User: How does a nanobody hold a site where greasy side chains lie among charged and polar ones, and any polar group it buries needs a new partner in place of water? The target is the CSON014967 protein of Culicoides sonorensis.

Target: MNFLAKILFVALMIFGTEAAPSETKDVNCHHIPKTALNTTCCMAPEVISKSVIKQCEEDAEGQNYNEVMKECVTTACVIEKSDFMKDKEFSQELLLSHIATSLGDQPKWNDLIGSAVKICIKKGMEQHEKIIKMFAKSPFGINADECNPVPMYVANCVDAEILVNCPEKSWNDEKSCKSWRRYLSKCDIFENIPTIDLKVEEANLE

Starting nanobody: QVQLVESGGGLVQVGGSLRLSCVVSGSIFSGSSMGWYRQAPGKRREMVADITSDGSTNYAGSVKGRFTISRDNAKKTSYLQMNNVKPEDTGVYYCRLLSFVDYWGQGTQVTVSS

Here is the predicted structure of the unmutated complex.
Amino acid sequence: MNFLAKILFVALMIFGTEAAPSETKDVNCHHIPKTALNTTCCMAPEVISKSVIKQCEEDAEGQNYNEVMKECVTTACVIEKSDFMKDKEFSQELLLSHIATSLGDQPKWNDLIGSAVKICIKKGMEQHEKIIKMFAKSPFGINADECNPVPMYVANCVDAEILVNCPEKSWNDEKSCKSWRRYLSKCDIFENIPTIDLKVEEANLE
Amino acid sequence: QVQLVESGGGLVQVGGSLRLSCVVSGSIFSGSSMGWYRQAPGKRREMVADITSDGSTNYAGSVKGRFTISRDNAKKTSYLQMNNVKPEDTGVYYCRLLSFVDYWGQGTQVTVSS
């Protein structure tokens, strides 16, 4: 899944952040590194059906959504169309089983992705009210009535964990990827994207 | 398993009052936001009110000042107090539990008559 790049793209388009290329350990979490959106930093195996993802993306394109809302609806669609639900309730066990089946005999990737999923679902469940409030604000503008953003947050959390812990064999050692890994290892990107109350924004006539 | 059961719907006269209840069964009520939504025939489901786990509330403009959302965490219940109801308040009312994924009740009918 490549949700992290799309949310970062929306934030960068609105707030515009440039990071100097640096290998120092001094990371300012308020300065989000510029990333090349067409650069894959970690060559991770895909564990979610590409055909399901494409169908859900096409359905979202049929609506007049902004990019963040498209990602939210796509993620919800993927969960609904996949075998992750039991009795209309999300099942982490079914997701982990699906990942293990998709990976086959790849124990390092199964351990990495499985751990990322457990960590990120725990964060998503513990922080879901905060996540919903955060994504309702500009620049995200997610209408929670139309889409619950928590699964999208979790998917982006998983992508970040995979990138930070990417095996050296699968790692793209470009400078932008190094900056991105360093940032994500120390910073929560969503807590550091500036958000604006829409009420204040309207008052400023922008 | 998580279940949401609405009750308290029915017929109410214009200007009258009605109280809806939503009981949540299962272990995920604590720490989750609750919402009330409604759907009139031929229309999209729309937000009416929501309430966070710590009690912060939000209302649709069309119901602000007339409706009050509340919750009882010990009873795992959300309430929607509907006062001064109008014909446009007619519809099926659904409760929503906002967690990792959404959970919805089956709905309860509210009909406002003159």
């Amino acid at each position: 899944m490549n949700f992290l790049a799309k949310i970062l793209f929306v934030a960068l388009m609105i707030f515009g952040t440039e990071a100097a290329p640096s290998e120092t350990k001094d990371v300012n979490c308020h300065h989000i590194p510029k990333t090349a959106l067409n650069t894959t930093c970690c060559m991770a195996p895909e564990v979610i059906s590409k055909s399901v993802i494409k169908q859900c993306e096409e359905d979202a394109e049929g609506q007049n959504y902004n990019e963040v809302m498209k990602e939210c609806v796509t993620t919800a669609c993927v969960i609904e169309k996949s075998d992750f639900m039991k009795d209309k309730e999300f099942s982490q066990e079914l997701l982990l089983s699906h990942i293990a089946t998709s990976l086959g005999d790849q124990p390092k990737w199964n351990d990495l992705i499985g751990s990322a999923v457990k960590i990120c679902i725990k964060k998503g469940m513990e922080q879901h009210e905060k996540i919903i409030k955060m994504f309702a604000k500009s620049p995200f503008g997610i209408n929670a009535d139309e889409c619950n953003p928590v699964p999208m947050y979790v998917a982006n959390c998983v992508d970040a964990e995979i990138l930070v812990n990417c095996p050296e064999k699968s790692w793209n050692d470009e400078k932008s990827c190094k900056s991105w890994r360093r940032y994500l290892s120390k910073c929560d990107i969503f807590e550091n994207i500036p958000t604006i109350d829409l009420k204040v924004e309207e008052a400023n006539l922008e | 398993q998580v279940q949401l059961v609405e009750s308290g719907g029915g017929l109410v006269q214009v200007g009258g009052s009605l109280r809806l209840s939503c009981v949540v069964s299962g272990s995920i009520f604590s720490g989750s936001s609750m919402g009330w939504y409604r759907q009139a025939p031929g229309k999209r489901r729309e937000m009416v009110a929501d309430i966070t786990s710590d009690g912060s509330t939000n209302y649709a403009g069309s119901v602000k000042g007339r409706f009050t959302i509340s919750r009882d965490n010990a009873k795992k219940t959300s309430y929607l107090q509907m006062n001064n109801v109008k014909p446009e308040d007619t519809g099926v009312y659904y409760c929503r539990l906002l967690s990792f994924v959404d959970y919805w009740g089956q709905g309860t009918q509210v009909t406002v008559s003159s």

Model: The starting design combines packing with hydrogen bonds. Numbering each chain sequentially, the binder's CDR3 sets F100 against the target's F90, I121, V150, P151 and V154, while CDR1 and CDR2 hydrogen-bond to the target's H128 and E129. Every structure and outcome here is computed, with no measurement behind it.

User: Does S99V, in CDR3, leave the binder's affinity intact?

Model: Yes, predicted affinity is about the same. Valine keeps serine's backbone hydrogen bond to the target's N148 and adds no packing of its own. The starting design stays.

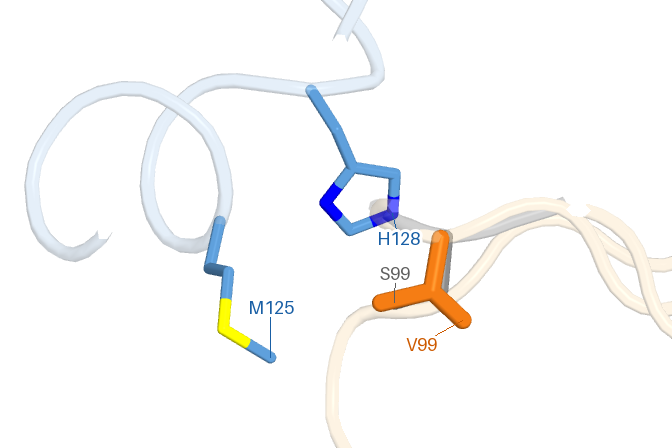
S99V beside the target's M125 and H128, with the old side chain gray, the new one orange and target residues blue. In every panel, a dashed line is a polar contact in that particular model; the description keeps to bonds found in a majority of the models.

User: How does binding shift, if at all, with G31F/S33E/D102L?

Model: Predicted binding falls sharply, and the binder cannot be placed reliably. Originally, G31 and S33 in CDR1 hydrogen-bond to the target's H128 and E129, and D102 in CDR3 to its N148. A glutamate facing E129 could be repelled, but no single swap can be blamed.

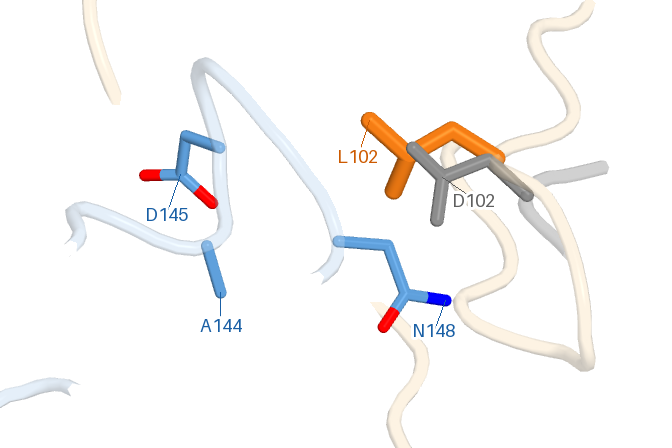
D102L with the target's A144, D145 and N148.

User: Is L98A, in CDR3, expected to increase affinity?

Model: Yes, an increase is expected. Leucine rests on the target's I132 and makes a backbone hydrogen bond to H128, whereas alanine only grazes both. Lost contacts do not explain a gain, though less bulk may let the loop settle better. L98A is carried forward.

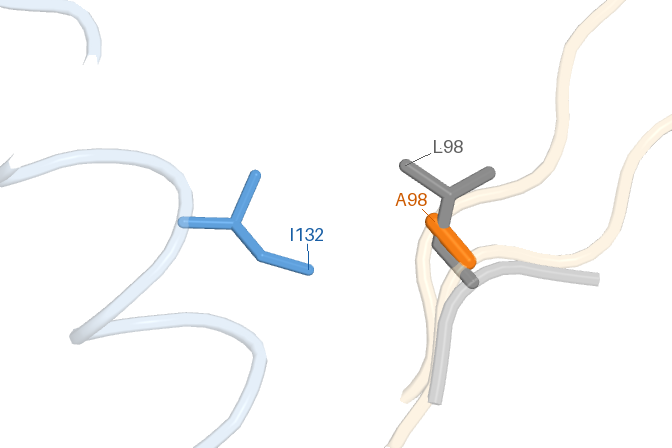
L98A with the target's I132.

User: Does affinity survive F100L?

Model: No, predicted affinity drops. In the best design so far, this CDR3 phenylalanine touches the target's F90, I121, M125, V150 and V154. Leucine reaches only F90 and M125, so it is probably too small for this hydrophobic pocket.

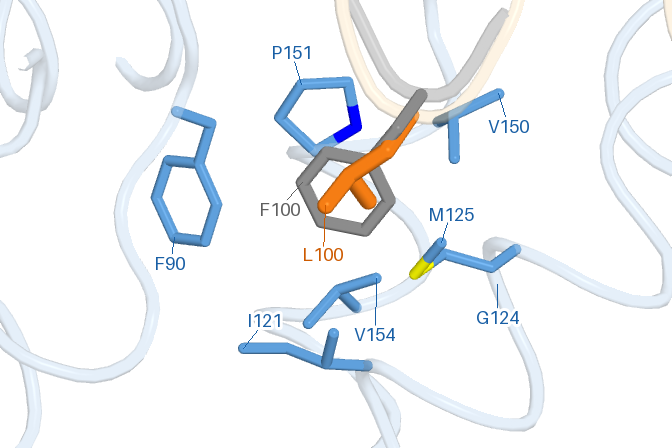
F100L among the target's F90, I121, G124, M125, V150, P151 and V154.

User: Which way, if any, does S99N move binding?

Model: Downward, in the prediction. Asparagine keeps the backbone bond to the target's N148 and leans on H128, while the binder's F100 loses the target's I121. The amide finds no hydrogen-bond partner on the target, which may make it costly to bury.

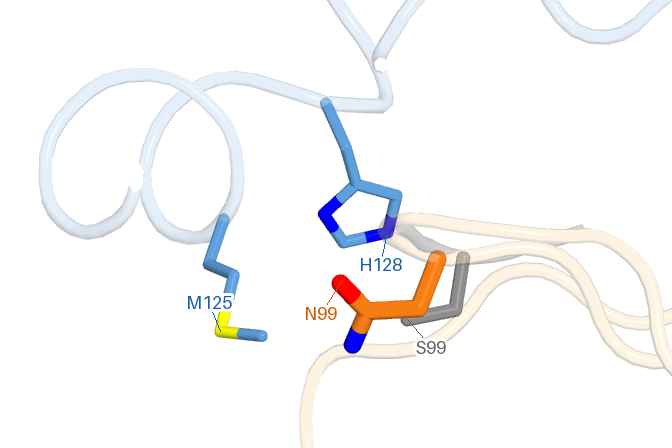
S99N with the target's M125 and H128.

User: Should S32R, in CDR1, raise affinity?

Model: No, a large decrease is expected. Serine hydrogen-bonds to the target's H128, and with arginine no trustworthy binding mode emerges. The long, charged side chain may not fit there.

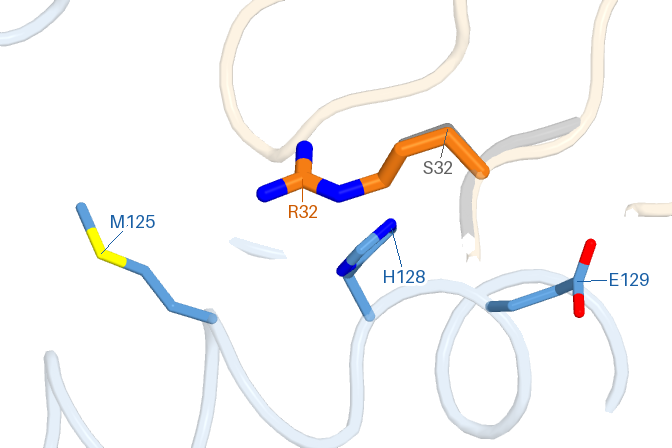
S32R, laid onto the earlier design's pose, with the target's M125, H128 and E129.

User: With A98 in place, does S99V leave affinity unchanged?

Model: No, predicted affinity actually increases. Valine keeps the backbone bond to the target's N148 and now packs against M125 and H128, although the binder's F100 loses I121. The same swap is neutral beside L98, suggesting that the smaller neighbour lets valine reach this surface. V99 joins the best design so far.

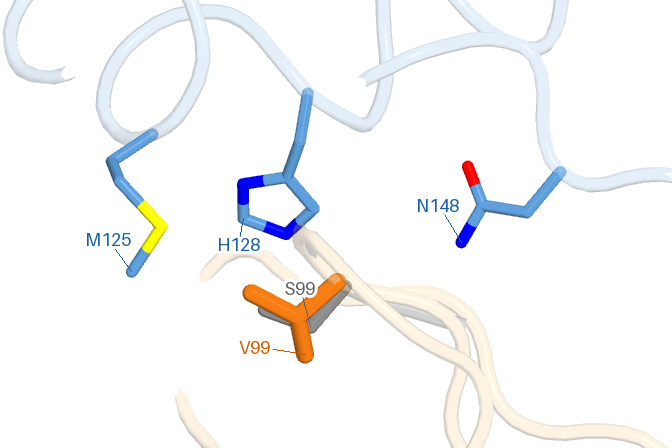
S99V with the target's M125, H128 and N148.

User: How does binding respond to R96I, at the base of CDR3?

Model: It shifts far downward in the prediction. Arginine hydrogen-bonds to the backbone of the target's A144, while isoleucine, short and without a side-chain donor, makes no lasting contact. The binder's G31 and S32 also lose their bonds to the target's H128.

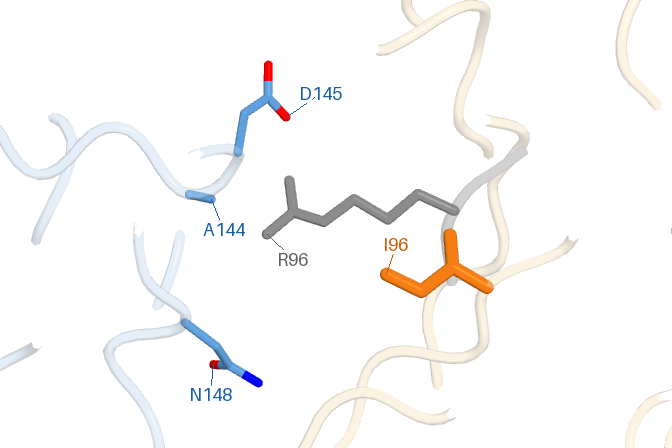
R96I with the target's A144, D145 and N148.

User: Is N58D, in CDR2, expected to strengthen binding?

Model: No, essentially no change is expected. Asparagine only brushes the target's K199, and aspartate forms no stable salt bridge with it. The position seems peripheral, and N58 stays.

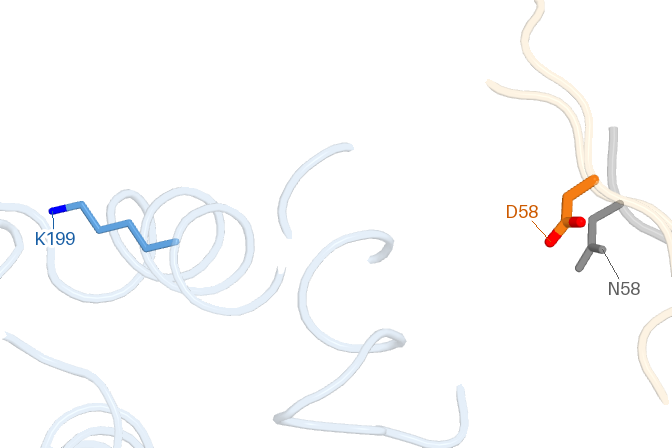
N58D with the target's K199.

User: Does R96W preserve affinity?

Model: No, predicted affinity drops steeply. Tryptophan loses arginine's bond to the target's A144 and holds nothing in its place, while the binder's S32 and V99 slip off the target's H128. A rigid ring apparently cannot replace a flexible, charged donor.

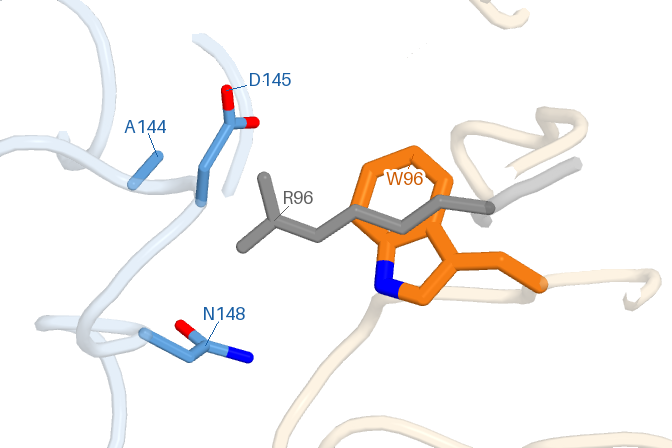
R96W with the target's A144, D145 and N148.

User: What happens to binding with S33I, in CDR1?

Model: It is predicted to weaken. Serine makes side-chain and backbone hydrogen bonds with the target's E129. Isoleucine trades them for packing on E129 and I132, and the binder's S32 loses the target's H128. Covering a carboxylate with hydrocarbon is probably a poor exchange.

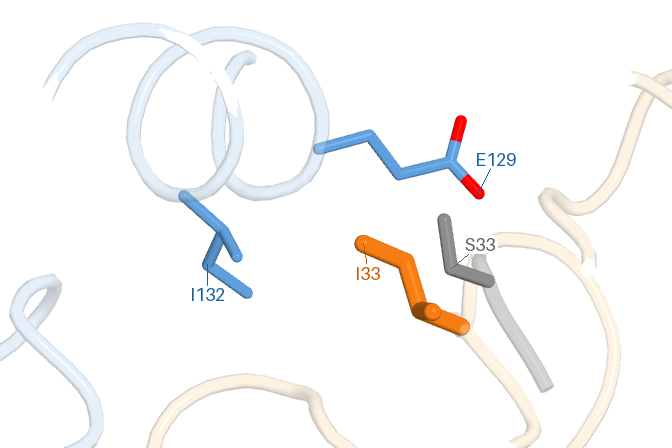
S33I with the target's E129 and I132.

User: Is R96K expected to increase affinity?

Model: Yes, an increase is expected. Lysine retains arginine's positive charge and its hydrogen bond to the backbone of the target's A144. The contacts do not show why it does better, though its slimmer tip may fit more easily. K96 is kept.

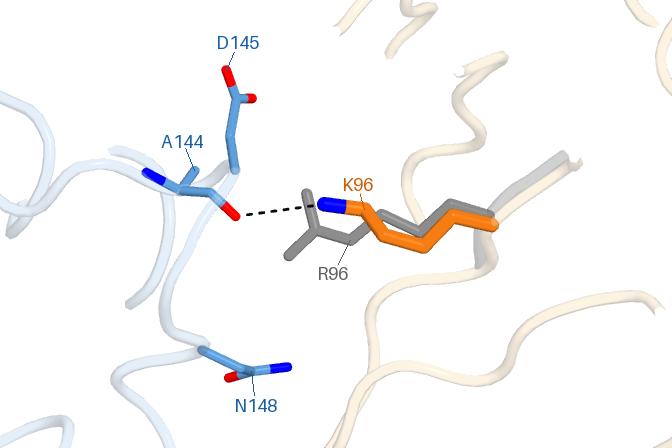
R96K with the target's A144, D145 and N148.

User: Does G26A/I28V/G31R, all in CDR1, leave affinity where it is?

Model: No, predicted affinity rises. Arginine keeps glycine's backbone bond to the target's H128 and adds packing against it. V28 skims H128, where isoleucine has no steady contact, and position 26 stays clear of the target. The arginine's packing is a plausible contributor, but the swaps are not separated, and all three go forward.

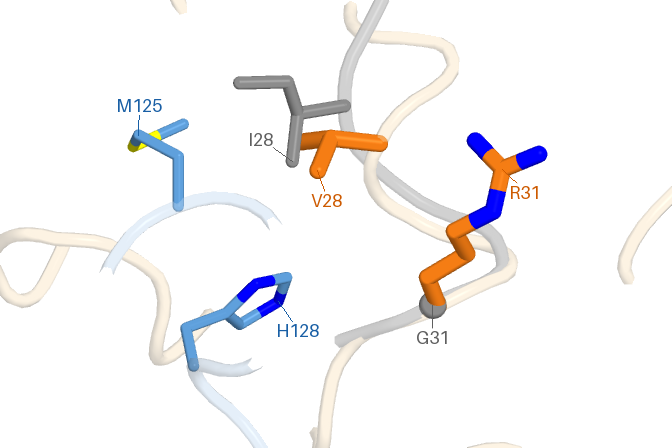
G31R and I28V with the target's M125 and H128.

User: How does binding shift, if at all, with S53T in CDR2?

Model: It shifts strongly downward in the prediction. Threonine keeps serine's hydrogen bonds to the target's E129 and adds packing. Elsewhere, though, the binder's S32 loses its bond to H128, S33 its backbone bond to E129, and K96 its bond to A144. The extra methyl may nudge the whole binder out of position.

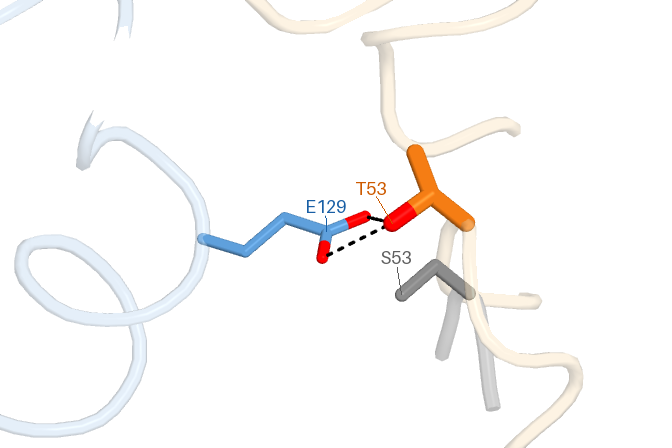
S53T with the target's E129.

User: Should Y103W, at the end of CDR3, improve affinity?

Model: No, a large decrease is expected. Both rings lie against the target's E89, and the binder's S32 even gains packing on the target's H128, so the contacts leave this loss unexplained.

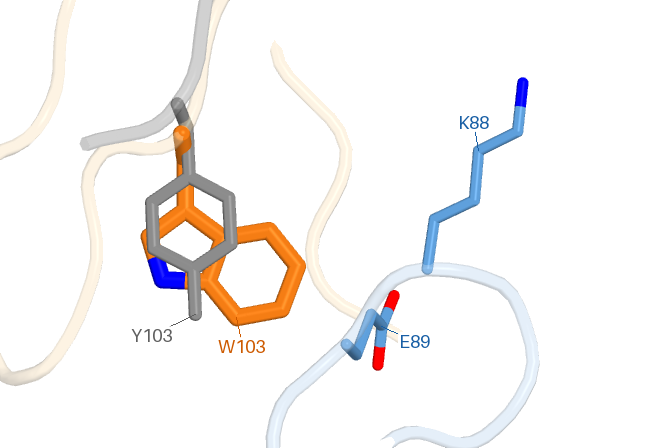
Y103W with the target's K88 and E89.

User: Does affinity hold with R31G/A98L/V99S, which restores those starting residues?

Model: No, predicted affinity falls a long way. Position 31 stops packing on the target's H128, position 99 leaves M125 and H128, and the binder's V101 loses the target's M85. Leucine regains I132 and its backbone bond to H128, evidently without compensating. The loss belongs to the swaps as a group.

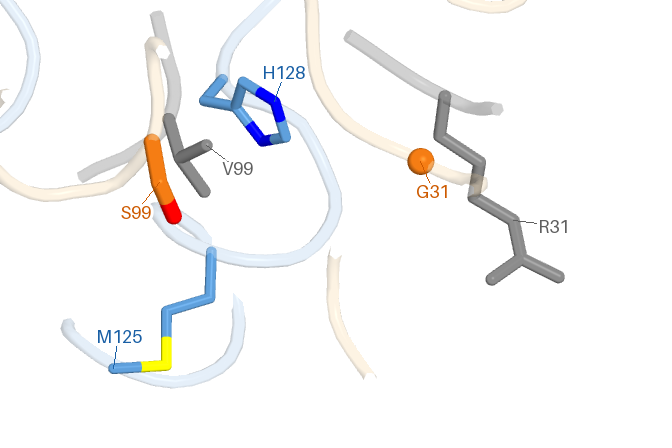
V99S and R31G with the target's M125 and H128.

User: And how does binding move with V99S alone?

Model: The prediction shifts downward. Serine retains the backbone bond to the target's N148 but gives up packing on M125 and H128, and the binder's F100 trades the target's P151 for G124. This isolates valine's contribution, which probably comes from its nonpolar branches.

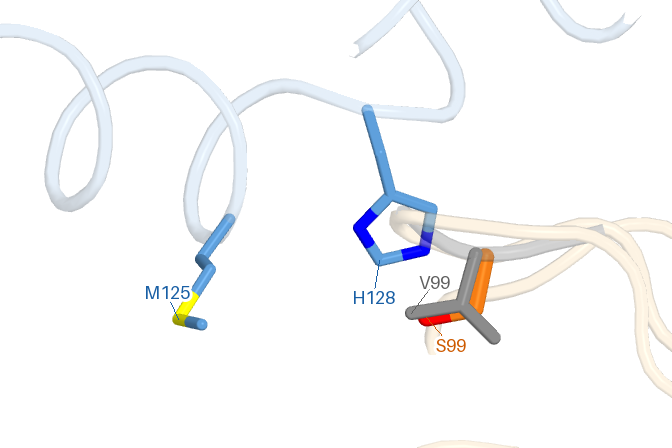
V99S with the target's M125 and H128.

User: Is S32Y/D54L/Y103P expected to increase affinity?

Model: No, a large decrease is expected, with no dependable placement of the binder. Beforehand, S32 hydrogen-bonds to the target's H128, D54 in CDR2 lightly touches K133, and Y103 rests on E89. Tyrosine may crowd position 32 and proline may distort CDR3, but their shares are unknown.

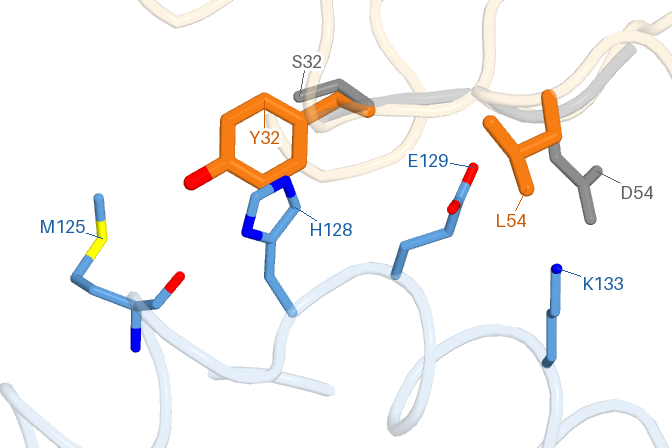
S32Y and D54L, laid onto the earlier design's pose, with the target's M125, H128, E129 and K133.

User: Which candidate comes out best overall?

Model: The one carrying G26A/I28V/G31R/R96K/L98A/S99V. It is predicted to bind far better than the start, with a confidently modelled interface.

Its sequence: QVQLVESGGGLVQVGGSLRLSCVVSASVFSRSSMGWYRQAPGKRREMVADITSDGSTNYAGSVKGRFTISRDNAKKTSYLQMNNVKPEDTGVYYCKLAVFVDYWGQGTQVTVSS

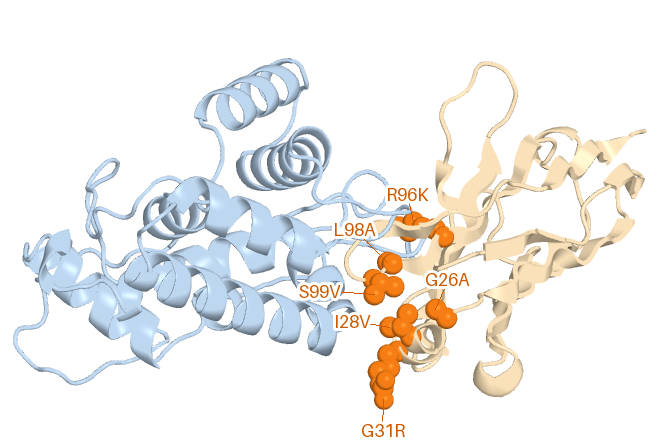
The final complex, with the target pale blue, the binder pale orange and side chains that differ from the start as orange spheres.

User: What does this target want from a binder?

Model: The predictions favor a hydrophobic CDR3 core surrounded by closely fitted hydrogen bonds. The binder's F100 supplies a large ring for the pocket formed by the target's F90, I121, M125, V150, P151 and V154. Next to it, valine at 99 covers the target's M125 and H128, paying off when position 98 is the small alanine.

Around that core, they favor small hydroxyl side chains at binder positions 32, 33 and 53, facing the target's H128 and E129, and a flexible, positive donor at 96, preferably lysine, for the backbone of its A144. Tyrosine suits binder position 103, and R31 is supported only alongside A26 and V28.

They disfavor shrinking F100, polar residues at 99 beside A98, hydrophobic replacements at 33 or 96, and extra bulk at 32, 53 or 103, where even the one added methyl of S53T is predicted to be costly.